User: The target is a carboxypeptidase regulatory-like domain-containing protein from Planctomycetaceae: MLKLKILSLGILLLAGCGGATDRDATYSVKGKVIYNGSPVAQANVMFVPENGRPASGTSDDQGEFTLTTYTSGDGAQPGEHQVLVTKLEPASPNDPYATRKSLVPEKYGELKTSPLKQSINTGDNSEITIELKD
The starting minibinder is: QRNFKGKIKQFGYNPMIDGRPTRVFAWFSPKSEDAEDIDEEELEAIVDSYDSEEELEEALEEYAESKGYQVNVVFLFLN

Modelled complex:
């Protein structure tokens, strides 16, 4: 039996309703990622609040990051956050689906296992240090 | 949506999206007291069924609506 692939032509209709997502107040967050005493460059950093939208950033060559929730550099919601840090080996050029080795302990990259916590205050949250250890 | 502040339900997954390892975070805000329970096995099946950002987000939104939730989805693409 011949299976006919029907290309569903989805004419992208403009959604007439803008997603009326309320934006929570956010406050500036800048920090540094250290692993065994050394800065971690090019790490993905996520701050996950108890309720609401997570904030994220990528560390630079000095291990420094600035968080974004909605608009670049706007920071994070106030309150307690769980912190996730992920850094993987570069992708294999021959197999982008190959498992990539983690360059930091894997526990820091998962909601269920990361022990990292950080409080974010209303106001300026600079000089935060996220320390990873073996 | 704005008048009810039920308990938000949060989930995280690590799929391949658009050929890249990805962190997907979804948080579900109930629209009313009548919102059904979120079934984690159904969510995992949805996340496993799509490898496109747009398609996965649409599928999660449809699932959330069927259970009486609004969902917000964040994609973090790893290098």
């Amino acid at each position: 039996m011949l299976k006919l692939k029907i290309l569903s032509l989805g004419i992208l209709l403009l959604a007439g309703c803008g997603g009326a997502t309320d934006r929570d107040a956010t406050y500036s967050v800048k920090g540094k990622v250290i692993y065994n005493g050394s800065p971690v460059a090019q790490a993905n950093v996520m701050f996950v609040p108890e309720n609401g939208r997570p904030a994220s950033g990528t560390s630079d060559d000095q291990g420094e990051f600035t968080l974004t929730t909605y608009t670049s550099g706007d920071g994070a919601q106030p309150g307690e956050h769980q912190v996730l840090v992920t850094k993987l080996e570069p992708a294999s050029p021959n197999d982008p689906y190959a498992t990539r080795k983690s360059l930091v302990p894997e526990k820091y990259g998962e909601l269920k296992t990361s022990p990292l916590k950080q409080s974010i205050n209303t106001g300026d949250n600079s000089e935060i240090t996220i320390e990873l250890k073996d | 949506q704005r008048n009810f502040k039920g308990k938000i339900k949060q989930f995280g997954y690590n799929p391949m999206i658009d050929g890249r390892p990805t962190r997907v975070f979804a948080w579900f805000s109930p629209k009313s007291e009548d919102a059904e329970d979120i079934d984690e096995e159904e969510l995992e099946a949805i996340v496993d069924s799509y490898d496109s950002e747009e398609e996965l987000e649409e599928a999660l939104e449809e699932y959330a609506e069927s259970k009486g939730y609004q969902v917000n989805v964040v994609f973090l693409f790893l290098n």
Where do they meet?

Model: The binder's sheet lies against target strands bearing Asn44, Met46, Val48 and Leu84. Around these are the target's loop from Glu50 to Pro54 and loops carrying Leu88, Tyr97, Arg100 and Leu111. All structures and binding changes here come from a computational model's assessment of predicted interfaces, not from measurement.

User: What happens with histidine in place of the binder's Gln1 and glutamine in place of Gly19?

Model: Predicted affinity falls sharply, and no reliable pose emerges. Gln1 has no lasting target contact, while Gly19 grazes the target's Pro96 and Tyr97. A side chain might crowd that loop, but neither change is tested alone.

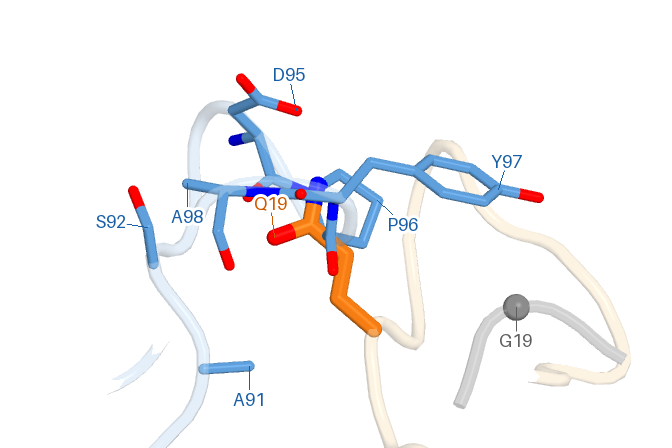
Glutamine in place of Gly19, overlaid on the parent pose near target Pro96 and Tyr97, with the old residue gray, the new orange and the target blue. Throughout, dashed lines are the polar contacts of just the one model drawn; only those that persist from model to model count as bonds in the text.

User: How about glutamine in place of Pro21 and tyrosine in place of Arg23?

Model: This variant outperforms in silico and becomes the parent sequence. Tyr23 keeps arginine's hydrogen bond to the backbone of target Gly109 and adds packing against Met46 and Leu84, a greasy patch that plausibly suits a ring. Gln21 retains proline's contact with target Leu88 but loses Arg100. Either change could contribute.

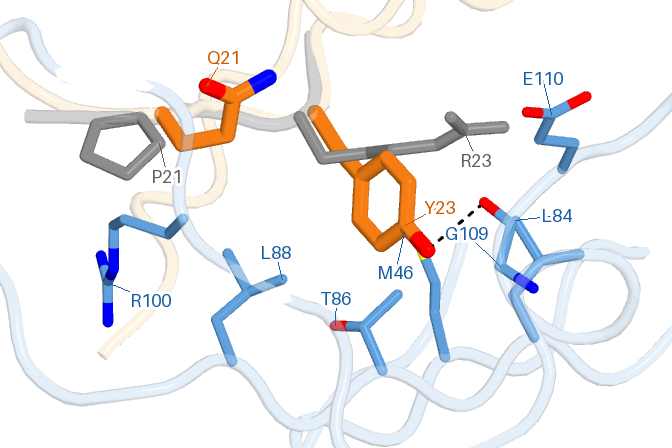
Glutamine in place of Pro21 and tyrosine in place of Arg23, with target Met46, Leu84, Leu88 and Gly109.

User: And glutamate in place of Gln10, with tyrosine in place of Phe77?

Model: Predicted affinity drops steeply, leaving the pose uncertain. Gln10 hydrogen-bonds to the target backbone at Pro49, Glu50 and Gly52, whereas Phe77 only brushes Asn44. Glutamate cannot donate hydrogen bonds as the amide does, and would bring negative charge near target Glu50, making it the likelier cause.

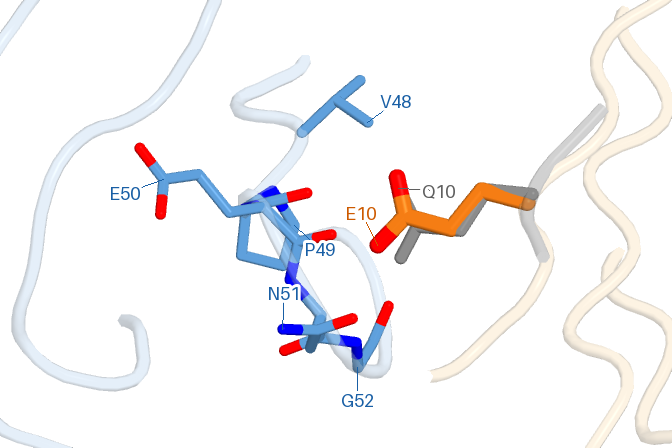
Glutamate in place of Gln10, overlaid on the parent pose beside target Pro49, Glu50 and Gly52.

User: What about phenylalanine in place of Met16 and methionine in place of Leu76?

Model: The pair underperforms badly in silico. Phe16 rests on target Tyr97 just as methionine does. Leu76 contacts the target's Met46 and Ser56, while Met76 contacts Asn44 and Met46, and the binder shifts. These contacts do not explain so large a loss.

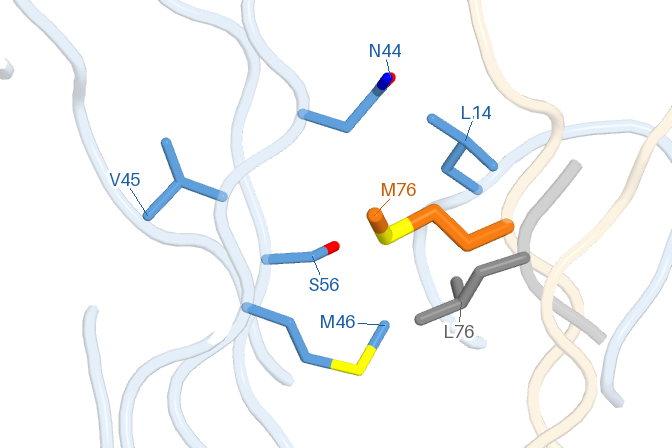
Methionine in place of Leu76, near target Asn44, Met46 and Ser56.

User: Suppose methionine in place of Leu76 comes with glutamate in place of Arg20.

Model: Predicted affinity rises, and both changes enter the parent sequence. Met76 again trades target Ser56 for Asn44 and stays on Met46 as the pose moves. Loop position 20 has no steady contact either way. The flexible methionine is evidently acceptable, which suggests Phe16 is the previous variant's problem.

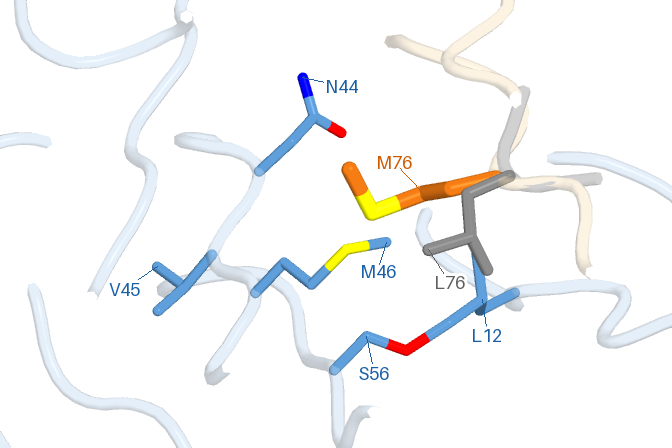
Methionine in place of Leu76, shown with target Asn44, Val45, Met46 and Ser56.

User: What of asparagine in place of Ile8 and lysine in place of Asp48?

Model: Predicted affinity falls a long way, with no dependable pose. The parent's Ile8 leans on target Asn51, and its helical Asp48 makes no lasting contact. Either the lost packing or the charge reversal could matter.

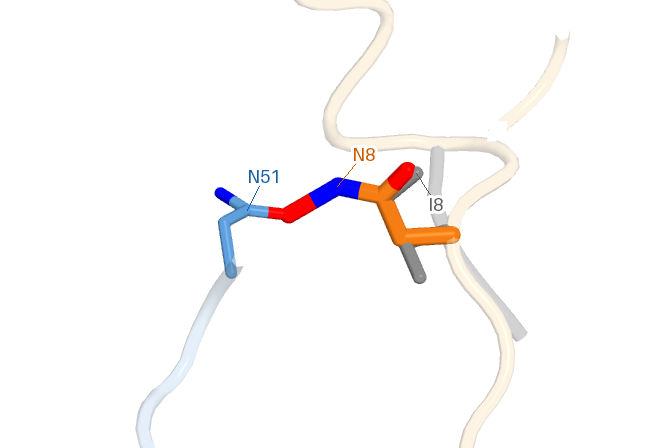
Asparagine in place of Ile8, beside target Asn51.

User: How do asparagine in place of Glu53 and valine in place of Phe75 fare?

Model: They underperform in silico. Glu53's faint contact with target Lys5 disappears, position 75 holds no target residue before or after, and the pose moves. Shrinking a ring might unsettle the binder's own packing, but the contacts say little.

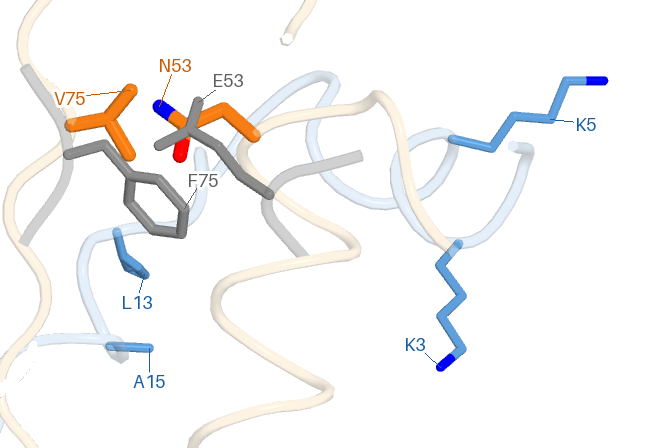
Asparagine in place of Glu53 and valine in place of Phe75, with target Lys3, Lys5, Leu13 and Ala15.

User: And asparagine in place of Ile8 alongside aspartate in place of Ser49?

Model: There is a large fall in predicted affinity. Asn8 replaces packing against target Asn51 with a hydrogen bond, while helix position 49 still has no steady partner. The binder shifts, and Met76 picks up target Ser56. Nothing here accounts for the fall, and an added hydrogen bond clearly guarantees no gain.

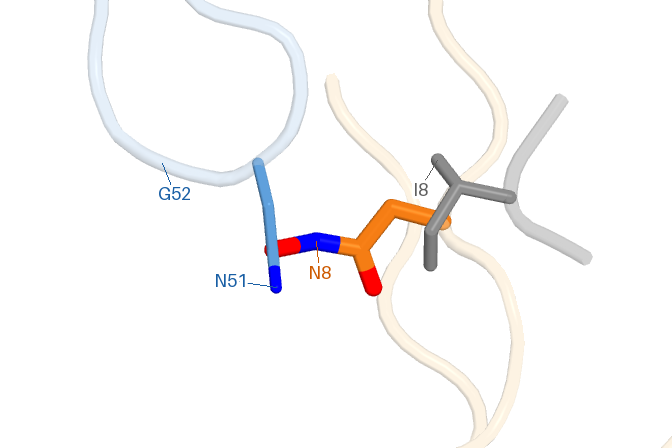
Asparagine in place of Ile8, near target Asn51 and Gly52.

User: What follows from phenylalanine in place of Gln10 and isoleucine in place of Val74?

Model: The variant greatly underperforms in silico, and its placement is unresolved. A phenyl ring cannot reproduce Gln10's hydrogen bonds to the backbone of target Pro49 and Glu50. That seems the bigger disruption, though isoleucine could also crowd target Pro54, where Val74 sits.

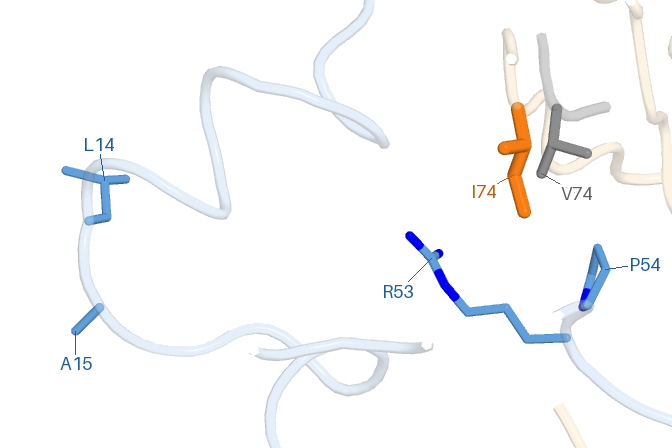
Isoleucine in place of Val74, near target Arg53 and Pro54.

User: What about valine in place of Ala26 and phenylalanine in place of Val73?

Model: Predicted affinity is essentially unchanged, so the parent sequence stays. Neither strand position engages the target, before or after. The pose adjusts and binder Glu44 forms a salt bridge with target Lys112, without net benefit.

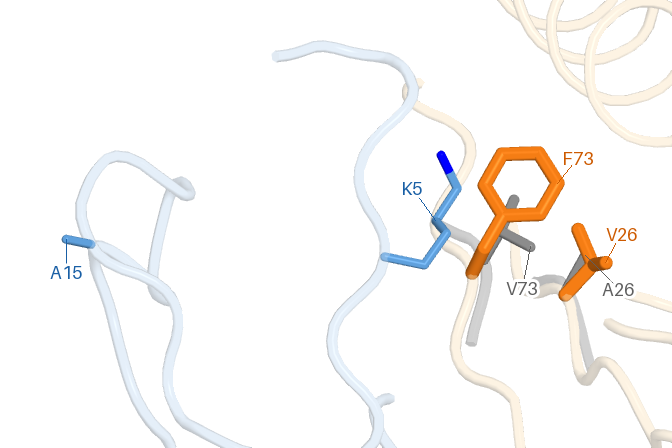
Valine in place of Ala26 and phenylalanine in place of Val73, with target Lys5 and Ala15.

User: And tryptophan in place of Phe75, plus threonine in place of Asn79?

Model: Predicted affinity plunges, and the model finds no convincing pose. Asn79 uses its backbone to hydrogen-bond with target Asn44 and Arg100, while Phe75 has no stable target contact. Branched threonine might distort that terminus, or bulky tryptophan might strain the fold.

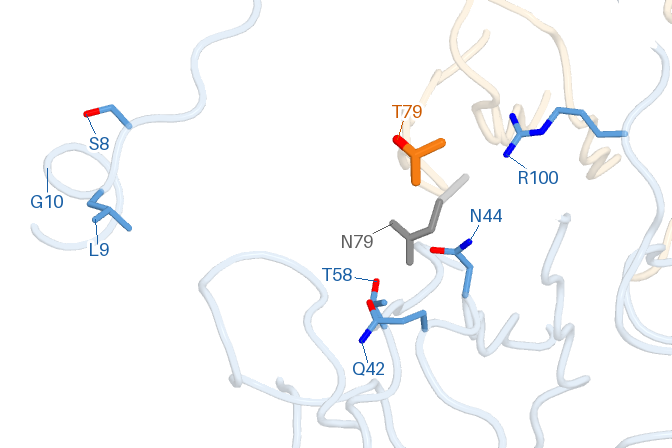
Threonine in place of Asn79, near target Gln42, Asn44 and Arg100.

User: How about glutamine in place of Tyr23 and histidine in place of Phe77?

Model: The variant holds level in silico and is not carried forward. Gln23 gives up packing on target Met46 and Leu84 but hydrogen-bonds to the Gly109 backbone. His77, like phenylalanine, skims target Asn44. As the binder shifts, its Gln10 and Asn14 gain backbone partners, while Met16, Phe25 and Met76 lose some packing. The polar gains may offset those losses.

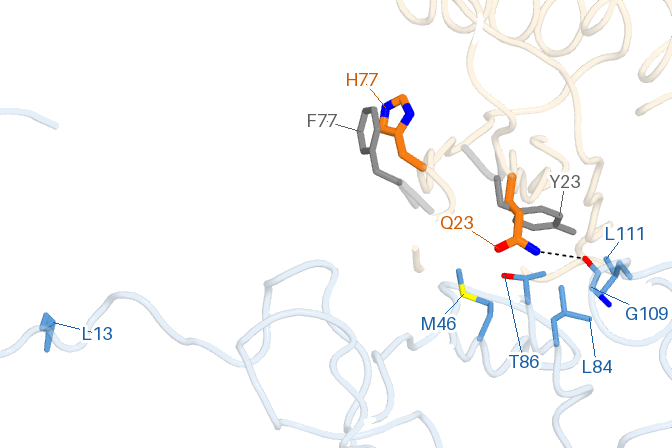
Glutamine in place of Tyr23 and histidine in place of Phe77, with target Met46, Leu84 and Gly109.

User: What happens with glycine in place of Asp51 and phenylalanine in place of Leu78?

Model: Predicted affinity falls heavily. Leu78 touches both Asn44 and Leu88 on the target, but Phe78 keeps only Asn44, and Gly51 loses a glancing contact with Tyr97. The shifted pose adds contacts from binder Trp27 and Met76, apparently too little to compensate. The ring may fit poorly, or glycine may loosen its loop.

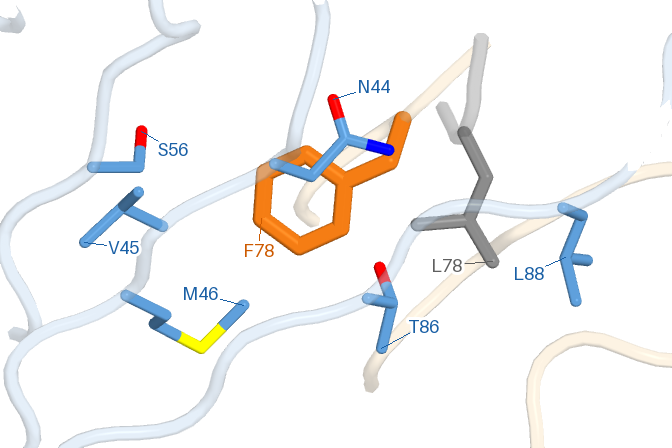
Phenylalanine in place of Leu78, near target Asn44, Thr86 and Leu88.

User: And aspartate in place of Asn72, with tyrosine in place of Phe77?

Model: This pair outperforms in silico, giving a new parent sequence. Position 72 still lacks a steady contact, and Tyr77 only grazes target Asn44, as phenylalanine does. The pose shifts, but the contacts leave the gain unexplained. Tolerance of Tyr77 does strengthen the earlier suspicion of Glu10.

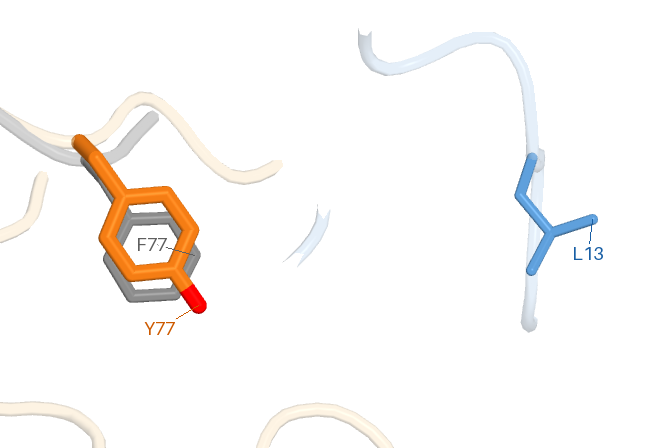
Tyrosine in place of Phe77, with target Leu13.

User: What about arginine in place of Gln10 and phenylalanine in place of Met76?

Model: Predicted affinity declines. Arg10 hydrogen-bonds to the target backbone at Val48 and Pro49 rather than Pro49 and Glu50, packs against Val48 and bonds to Gln82. Phe76 keeps target Met46 but exchanges Asn44 for Pro54 and Ser56. Binder Glu44 gains target Lys112, while Val74 loses Arg53. The larger side chains may push the sheet into a poorer position.

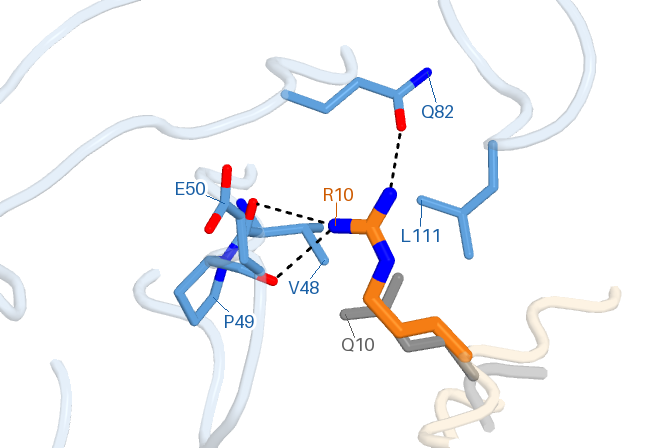
Arginine in place of Gln10, with target Val48, Pro49, Glu50 and Gln82.

User: And serine in place of Asp51, with arginine in place of Glu57?

Model: The variant underperforms in silico. Neither position has a lasting target contact, before or after, so the cause is unclear. Making the binder less negative near a site rich in lysine and arginine is one possibility.

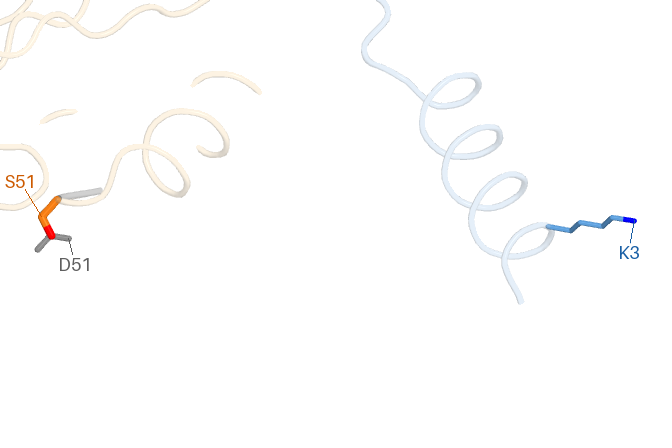
Serine in place of Asp51, with target Lys3.

User: How does asparagine in place of Ile8 do with glycine in place of Asp18?

Model: Predicted affinity rises, and both changes are kept. Asn8 preserves isoleucine's packing on target Asn51 and adds a hydrogen bond. Gly18 drops a faint contact with target Lys5, and its flexibility may help nearby Gln21, which now reaches target Thr99 and Arg100. Binder Met16, Val74 and Leu78 each lose some packing. Since Asn8 also appears in variants that fare much worse, its value seems to depend on context.

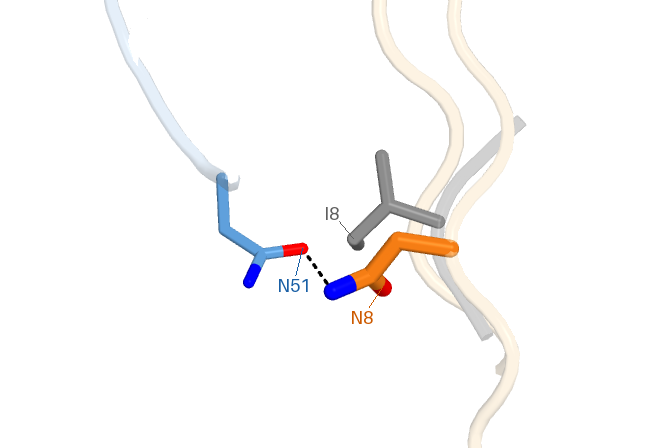
Asparagine in place of Ile8, next to target Asn51.

User: Which design is best overall?

Model: That latest variant, which far outperforms the start in silico and has a confidently predicted interface: QRNFKGKNKQFGYNPMIGGEQTYVFAWFSPKSEDAEDIDEEELEAIVDSYDSEEELEEALEEYAESKGYQVDVVFMYLN
It carries Asn8, Gly18, Glu20, Gln21, Tyr23, Asp72, Met76 and Tyr77, all introduced in pairs.

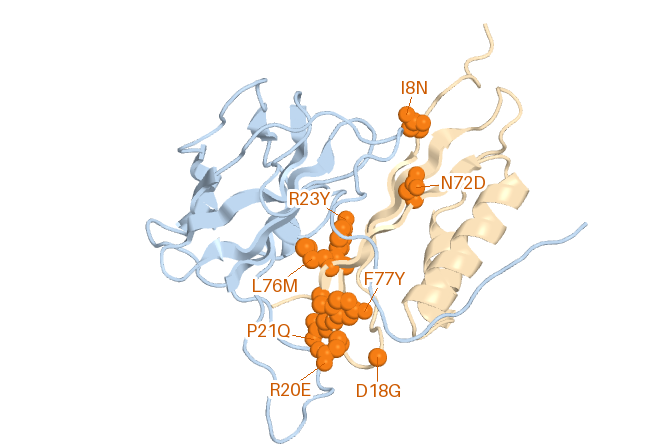
The final complex, with the target pale blue, the binder pale orange and side chains differing from the start as orange spheres.

User: So what does this target want from a binder?

Model: The predictions favor a hydrophobic sheet face with polar edges. At the center, binder Phe25 covers target Val48, Pro54 and Leu111, while Trp27 lies along Gly52 to Pro54. Binder Tyr23 covers Met46 and Leu84, though a variant with glutamine there does about as well. Aliphatic side chains complete the face: Val74 on target Pro54, Met76 on Asn44 and Met46, and Leu78 on Thr86 and Leu88.

At the edges, the predictions favor neutral amides. Binder Gln10 bonds to the backbone of target Pro49 and Glu50, Gln21 to that of Arg100, and Asn79 to that of Gln42. Asn8 can pair with target Asn51, depending on context. The backbone of binder residues 77 to 79 fastens to target Asn44, Arg100 and Leu88, and binder Glu40 forms a salt bridge with Lys112.

The predictions disfavor variants that replace Gln10, put phenylalanine at 16, 76 or 78, or alter Gly19, Asp51, Phe75 or Asn79. Each of those changes comes with a partner, so these are cautions rather than isolated effects.